# Side-chain swaps in a nanobody against a HicB-like antitoxin

The target, a HicB-like antitoxin domain-containing protein: MKLLNYRILLRKEPGGGYTVIVPSLPGCVTYGDTIEGAIKMAKEAIELYIESLKIHGEEIPTEEDTLEYTLTIQSHA

The starting binder, a 122-residue nanobody: DVQLVESGGGLVQPGGSLRLSCAASGRTSSLNSMGWFRQAPGKEREFIGAIAWIADVAYYALSEKGRFTISRDNSKNTLYLQMNSLRPEDTAVYYCAATQFFSRHPSLYPYWGQGTLVTVSS

A model of the two together, with the target as the first chain:
Amino acid sequence: MKLLNYRILLRKEPGGGYTVIVPSLPGCVTYGDTIEGAIKMAKEAIELYIESLKIHGEEIPTEEDTLEYTLTIQSHA
Amino acid sequence: DVQLVESGGGLVQPGGSLRLSCAASGRTSSLNSMGWFRQAPGKEREFIGAIAWIADVAYYALSEKGRFTISRDNSKNTLYLQMNSLRPEDTAVYYCAATQFFSRHPSLYPYWGQGTLVTVSS
């Protein structure tokens, strides 16, 4: 058994619930009604995404060499 | 809104093959996945598989045994389901569905087609 770690980003939706993206897995986007539910849905989505990559013989992305940085941009509107 | 139209259903003999198509139209730019579900009489709607638009990654139900293949035609906004080695147990209404999410759960699919009937019998 190998443990893999993935960052997730949750966005609270105006109508309730949370959309979850997984930055290191393009297109791995899901949703839950609560934070706890969204985390559970994200885990399921990540496992499904990785399983699909294995079946197709694709290399599994990791976050081993991933850095996170926040940029501040001035909006000129 | 997104509109989905399935086609290609029909009667096929056991061991045969059938290819279903699903044409997507409308506001498709927000979609992330399109996929196939089926519903046999008296049973719940069952996930078969889907393909994620951005990643171009097909994903299938855990129970899938490799008889079904999902593919798409980007130029036509069309999703395909190739079904091989069909059995009477595959008889069902097959539904195309679309979502902005990456999921096997039908509750996360807001867009559905009308369904196309596949009958596998001698």
């Amino acid at each position: 058994m190998k443990l893999l770690n993935y960052r997730i980003l949750l966005r609270k939706e105006p109508g309730g619930g949370y959309t979850v993206i997984v930055p290191s897995l393009p297109g791995c986007v899901t949703y839950g009604d609560t934070i706890e539910g969204a985390i559970k849905m994200a885990k399921e989505a990540i496992e499904l995404y990785i399983e699909s990559l294995k079946i197709h013989g694709e290399e599994i992305p990791t976050e081993e060499d991933t850095l996170e940085y926040t940029l501040t941009i001035q909006s000129h509107a | 809104d997104v509109q989905l139209v399935e086609s290609g259903g029909g009667l096929v003999q056991p061991g045969g093959s059938l290819r279903l198509s699903c044409a997507a139209s409308g506001r498709t730019s927000s979609l992330n996945s399109m996929g196939w579900f089926r519903q046999a009489p008296g049973k719940e709607r069952e996930f078969i598989g889907a393909i994620a638009w951005i990643a171009d990654v097909a994903y299938y139900a855990l129970s899938e045994k490799g008889r079904f293949t999902i593919s798409r035609d980007n130029s036509k906004n069309t999703l395909y389901l190739q079904m091989n080695s069909l059995r009477p147990e595959d008889t069902a209404v097959y539904y195309c569905a679309a979502t902005q999410f990456f999921s096997r759960h039908p509750s996360l699919y807001p867009y559905w087609g009308q369904g196309t009937l596949v009958t596998v019998s001698s």

The site combines strand residues V29, T30 and Y31 of the target, the loop from P26 to C28, and a helical surface running from M41 to H56. Numbering is sequential along each chain rather than by an antibody scheme, and every swap is in the binder.

All structures and binding outcomes here are computed, and none is measured. The model cannot place the starting nanobody on the target with confidence.

## Candidate 1

Per the model, F101N/L108F probably impairs recognition of the target. These CDR3 swaps trade a ring for a small amide and a leucine for a ring. Neither version docks reliably, so contacts cannot explain the loss, and the starting design stays.

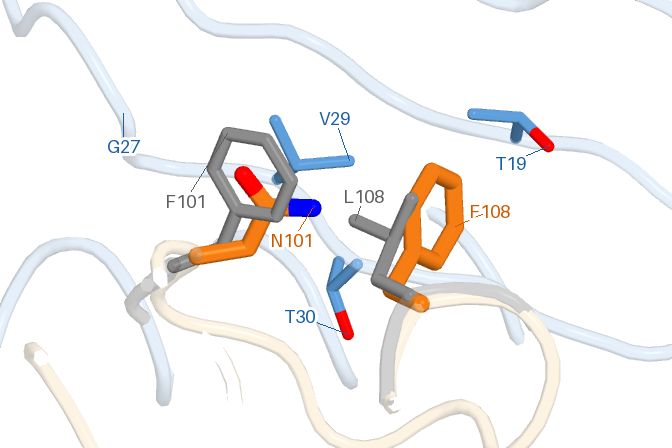
F101N/L108F near target T19, G27, V29 and T30, with the old binder laid onto the new pose, old side chains gray, new ones orange and target residues blue. These views use one predicted model apiece and draw its polar contacts as dashes; the text goes by what most predictions agree on, which may be fewer bonds.

## Candidate 2

Introducing F101Y/L108I leaves predicted affinity about the same. The binder does now take a defined position, with Y101 lying on target V29, T30 and Y31, and I108 against target Y31 and M41. That brings no net advantage, and neither swap is kept.

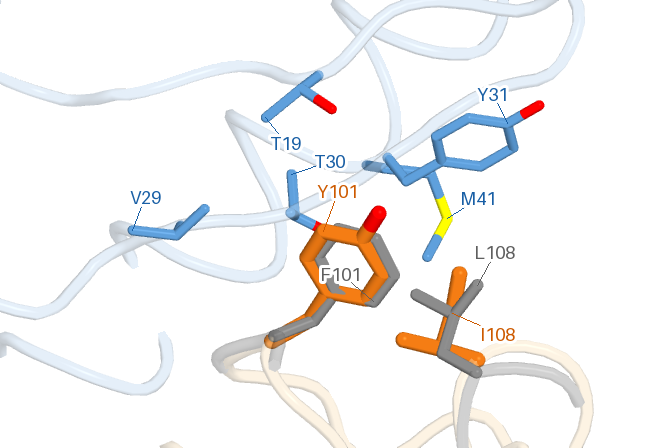
F101Y/L108I beside target T19, V29, T30, Y31 and M41.

## Candidate 3

The computed consequence of V57L/F101Y is far stronger binding. L57, in CDR2, rests on S52, L53 and H56 of the target helix, while Y101 again covers the strand. Leucine's extra reach plausibly helps, although this pair does not separate the two effects. Both swaps carry forward.

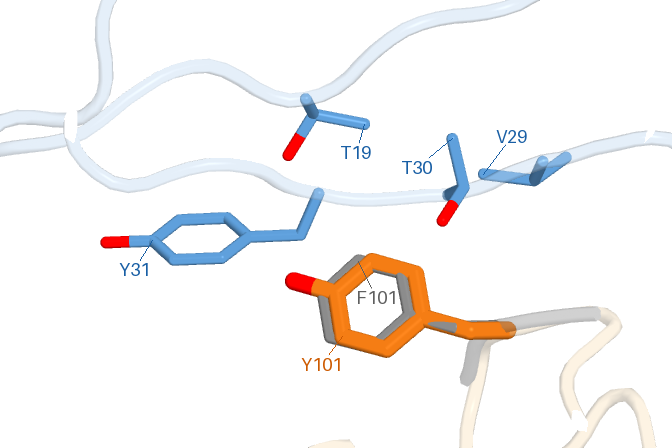
F101Y with target T19, V29, T30 and Y31.

## Candidate 4

What Y101F/R104K does to modelled binding is strengthen it. F101 covers target V29, T30 and Y31 just as tyrosine does, so the hydroxyl looks dispensable. Where R104 only grazes target L48, K104 lies against target E44, a natural partner for its positive charge. Either swap may contribute, and this becomes the best design so far.

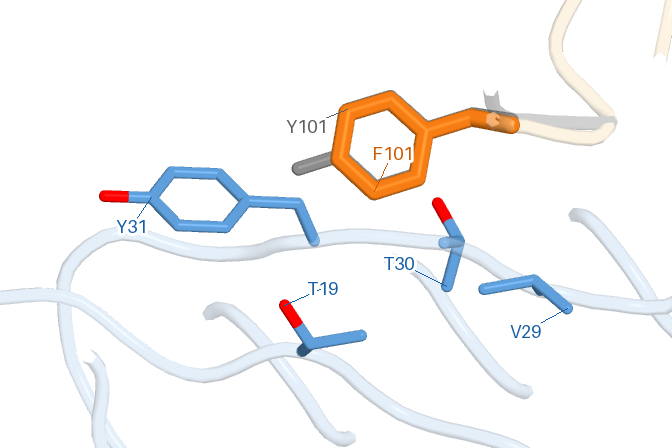
Y101F next to target T19, V29, T30 and Y31.

## Candidate 5

By the model's account, N32S/L57I severely impairs recognition. N32, in CDR1, hydrogen-bonds to the backbone of target G27, whereas the shorter serine finds no lasting partner. L57 by now spans target Y49, S52, L53 and H56, of which isoleucine keeps only S52. Either loss could be responsible, and both swaps are dropped.

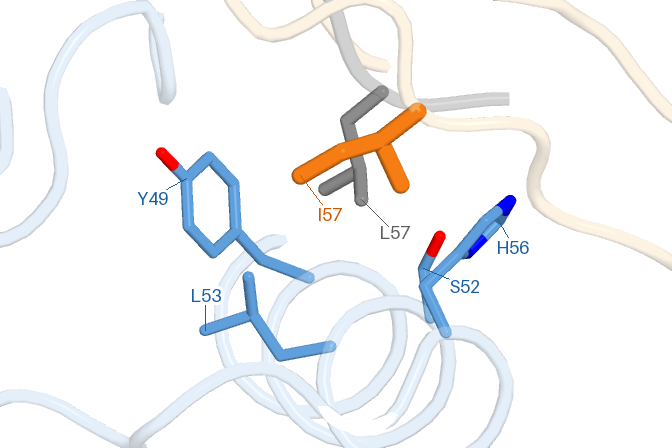
L57I facing target Y49, S52, L53 and H56.

## Candidate 6

Introducing Q100Y/H105N sharply lowers predicted affinity. Q100 only brushes target V29, but H105 sits against target M41 and E44 and hydrogen-bonds to the glutamate. Asparagine may be too small for that job, or tyrosine may fit poorly at 100. The variant has no dependable placement to settle the question and is set aside.

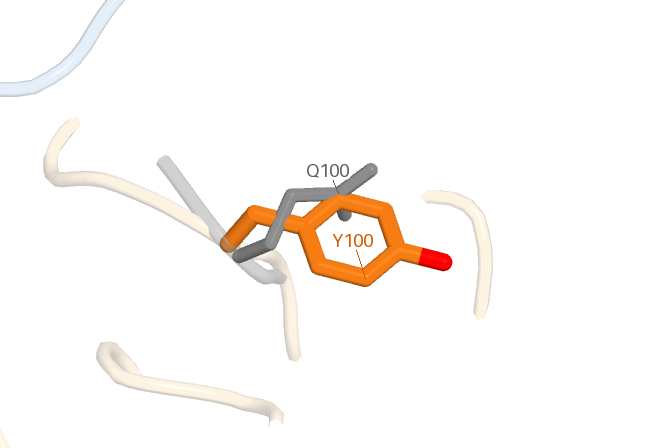
Q100Y, with the variant laid onto the earlier design's pose and no target residue close enough to draw.

## Candidate 7

The expected consequence of L108I is much weaker binding. Both isomers touch target Y31 and M41, so the partners alone do not explain it. Isoleucine branches nearer the backbone, which may alter the fit or the shape of CDR3. Leucine stays.

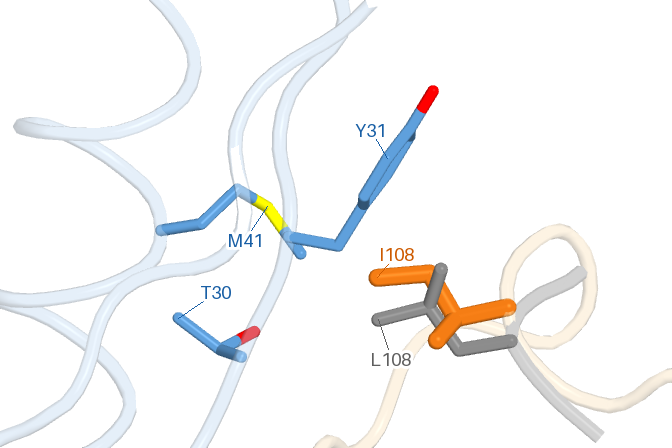
L108I alongside target T30, Y31 and M41.

## Candidate 8

What L57V/F102W does to predicted binding is weaken it greatly. In the best design so far, F102 nestles among target C28, L48 and Y49 while its backbone hydrogen-bonds to that of target V29. Tryptophan may overfill this space, and valine may fall short of the helix. With no reliable pose for the discarded variant, both remain guesses.

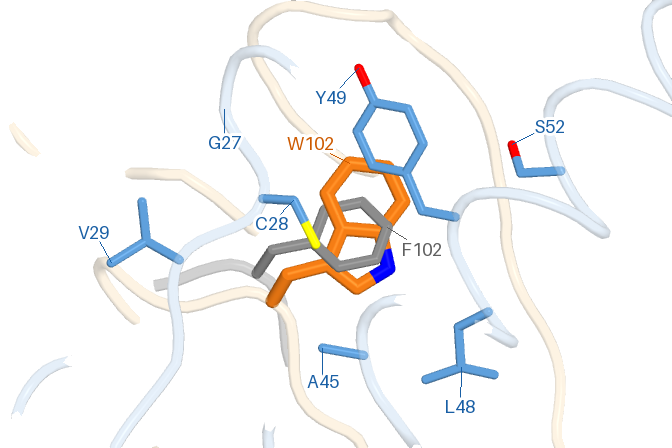
F102W among target C28, V29, A45, L48 and Y49.

## Candidate 9

Per the model, L57V alone badly impairs recognition. Valine still meets target S52 and H56 but gives up Y49 and L53, suggesting that leucine's value lies in reaching those more hydrophobic side chains. L57 is retained. Since this swap suffices for a large loss, the previous result cannot be pinned on tryptophan.

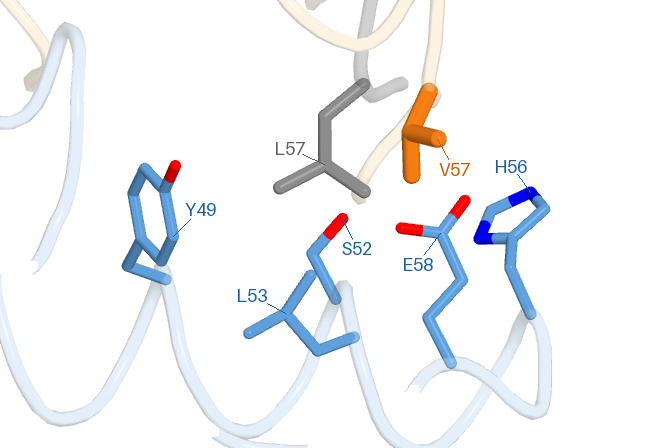
L57V opposite target Y49, S52, L53, H56 and E58.

## Candidate 10

Introducing Q100M/F102I greatly decreases computed affinity. The binder no longer settles convincingly on the target, and the pair is dropped. Q100 has little contact to lose, so removing the F102 ring from target C28, L48 and Y49 is the likelier cause, though methionine could also disturb the loop.

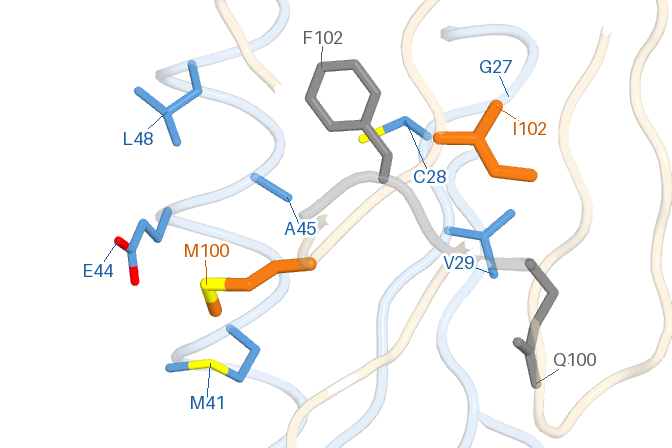
Q100M/F102I with target residues including C28, V29, A45 and L48.

## Candidate 11

The modelled consequence of S103A/K104R is far weaker binding. Neither serine nor alanine at 103 holds a contact. Arginine only skims target E44, and the neighbouring H105 also stops packing against that glutamate. Lysine may fit this corner better, or serine may help shape the loop, and both stay.

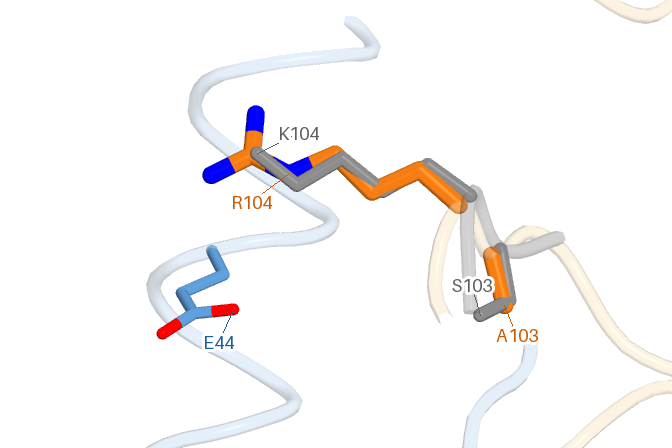
S103A/K104R near target E44.

## Candidate 12

What A52S does to predicted binding is strengthen it. Alanine at this CDR2 position makes no steady contact, and serine just reaches target G27. So light a touch hardly explains the gain, and the hydroxyl may instead help settle CDR2. This is the new best design so far.

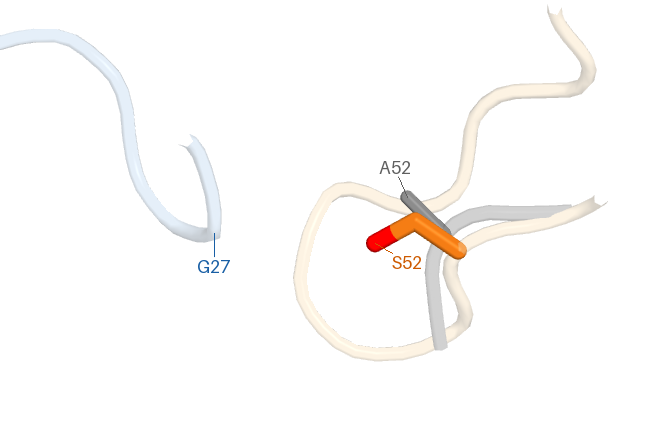
A52S beside target G27.

## Candidate 13

According to the model, K104Y/H105S strongly impairs recognition. In the best design so far, K104 forms a salt bridge with target E44. Tyrosine offers a hydrogen bond instead and lies against target E44 and L48, but carries no charge. S105 loses histidine's hold on E44 and scarcely reaches target M41, while L57 slips off target S52. The new contacts apparently cannot repay these losses, so neither swap is kept.

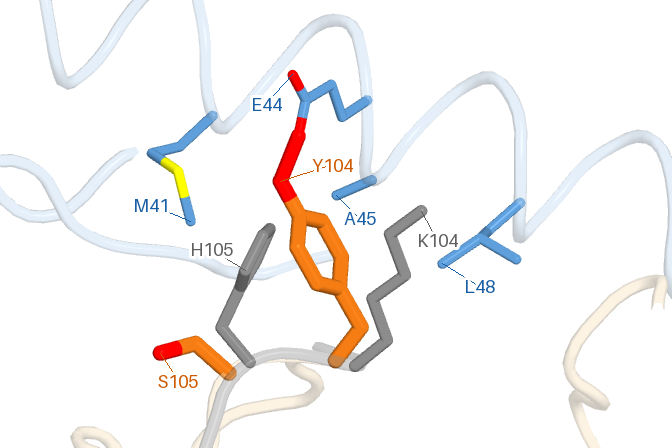
K104Y/H105S facing target M41, E44, A45 and L48.

## Candidate 14

Introducing L57Y/Q100W cuts expected affinity steeply. Large rings replace both the leucine on target Y49, S52 and L53 and the glutamine near target V29. Crowding is plausible at either spot, but the pose is too uncertain to show it. The pair is set aside.

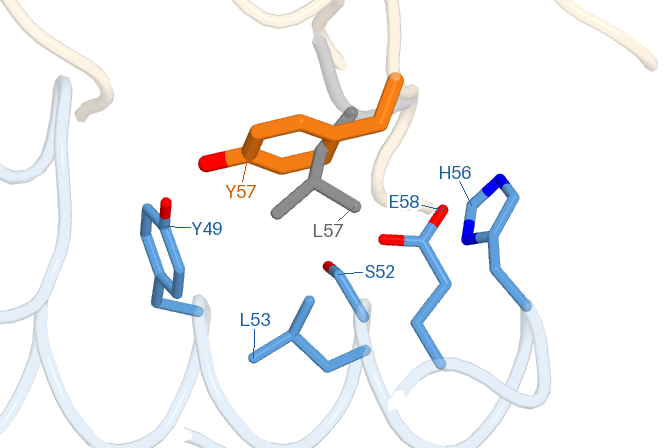
L57Y near target Y49, S52, L53, H56 and E58, with the variant laid onto the earlier design's pose.

## Candidate 15

The predicted consequence of N32L/F102V is much weaker binding. Leucine's side chain cannot make the hydrogen bond to target G27. V102 keeps the backbone pairing with target V29 and adds a backbone hydrogen bond to T30, but rests on target A45 instead of C28, L48 and Y49. The K104 salt bridge also goes. Any of these losses could matter, and neither swap carries forward.

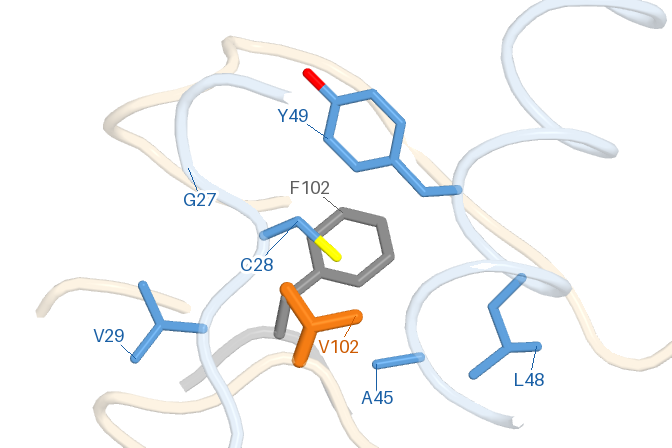
F102V among target C28, V29, A45, L48 and Y49.

## Candidate 16

What A55I/Q100I does to computed binding is leave it roughly as is. I55 leans on target Y49 as alanine does, and I100 makes no lasting contact. L57, however, comes away from target Y49, S52 and L53. The larger residue at 55 may compensate, but the contacts do not establish that. The best design so far is unchanged.

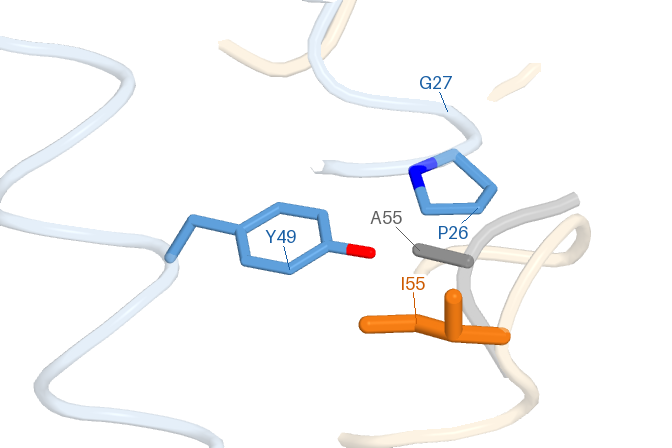
A55I with target P26, G27 and Y49.

## Candidate 17

Per the model, L57R/F102V greatly impairs recognition. Arginine keeps leucine's helix contacts and adds a salt bridge to target E58, and binder A55 gains contact with target G27. V102 again hydrogen-bonds to the strand but trades the ring's partners for target A45, and the K104 salt bridge is lost again. The repetition points to F102V, though it is never tested alone. Both swaps are dropped.

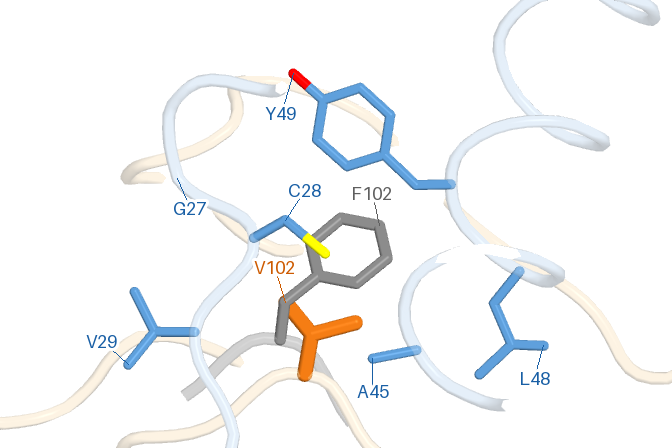
F102V, here in the R57 variant, near target C28, V29, A45, L48 and Y49.

## The best design and what the target wants

Candidate 12 is the best overall. It differs from the start by A52S/V57L/R104K, has a confidently modelled interface, and is predicted to bind far better.

Its sequence: DVQLVESGGGLVQPGGSLRLSCAASGRTSSLNSMGWFRQAPGKEREFIGAISWIADLAYYALSEKGRFTISRDNSKNTLYLQMNSLRPEDTAVYYCAATQFFSKHPSLYPYWGQGTLVTVSS

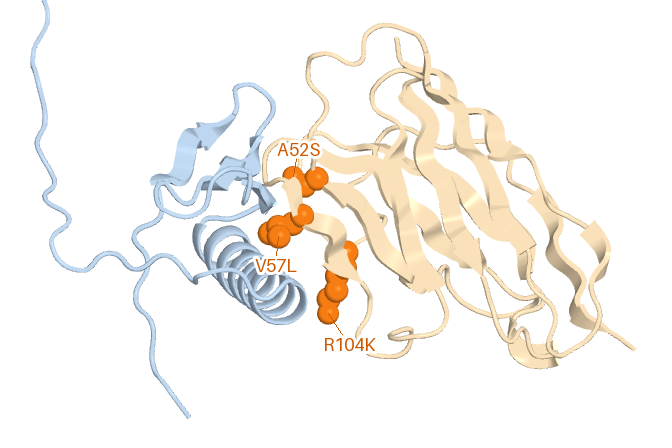
The final complex, with the target pale blue, the binder pale orange and the side chains that differ from the start as orange spheres.

The predictions favor an aromatic pair in CDR3. F101 lies across target V29 to Y31, where tyrosine also fits, and F102 pairs with the V29 backbone while setting its ring among target C28, L48 and Y49. Nearby, they favor K104 for its charge and H105 for packing and hydrogen bonding at target E44, with leucine rather than isoleucine at 108 against target Y31 and M41.

In CDR2, they favor leucine at 57, long enough to reach target Y49 and L53, flanked by A55 on target Y49 and Y59 on target L48. Around target G27, the preferred arrangement is a hydrogen bond from N32, packing from I54 and a serine at binder position 52. I54 and Y59 are never varied, so their preferences remain open.

The clearest things to avoid are valine at 57 and isoleucine at 108, each predicted to be very costly alone. Every candidate replacing N32, F102 or H105 also fares far worse in the model, though always alongside a second swap. At this site, side-chain length and branching appear to matter even when the chemistry stays the same.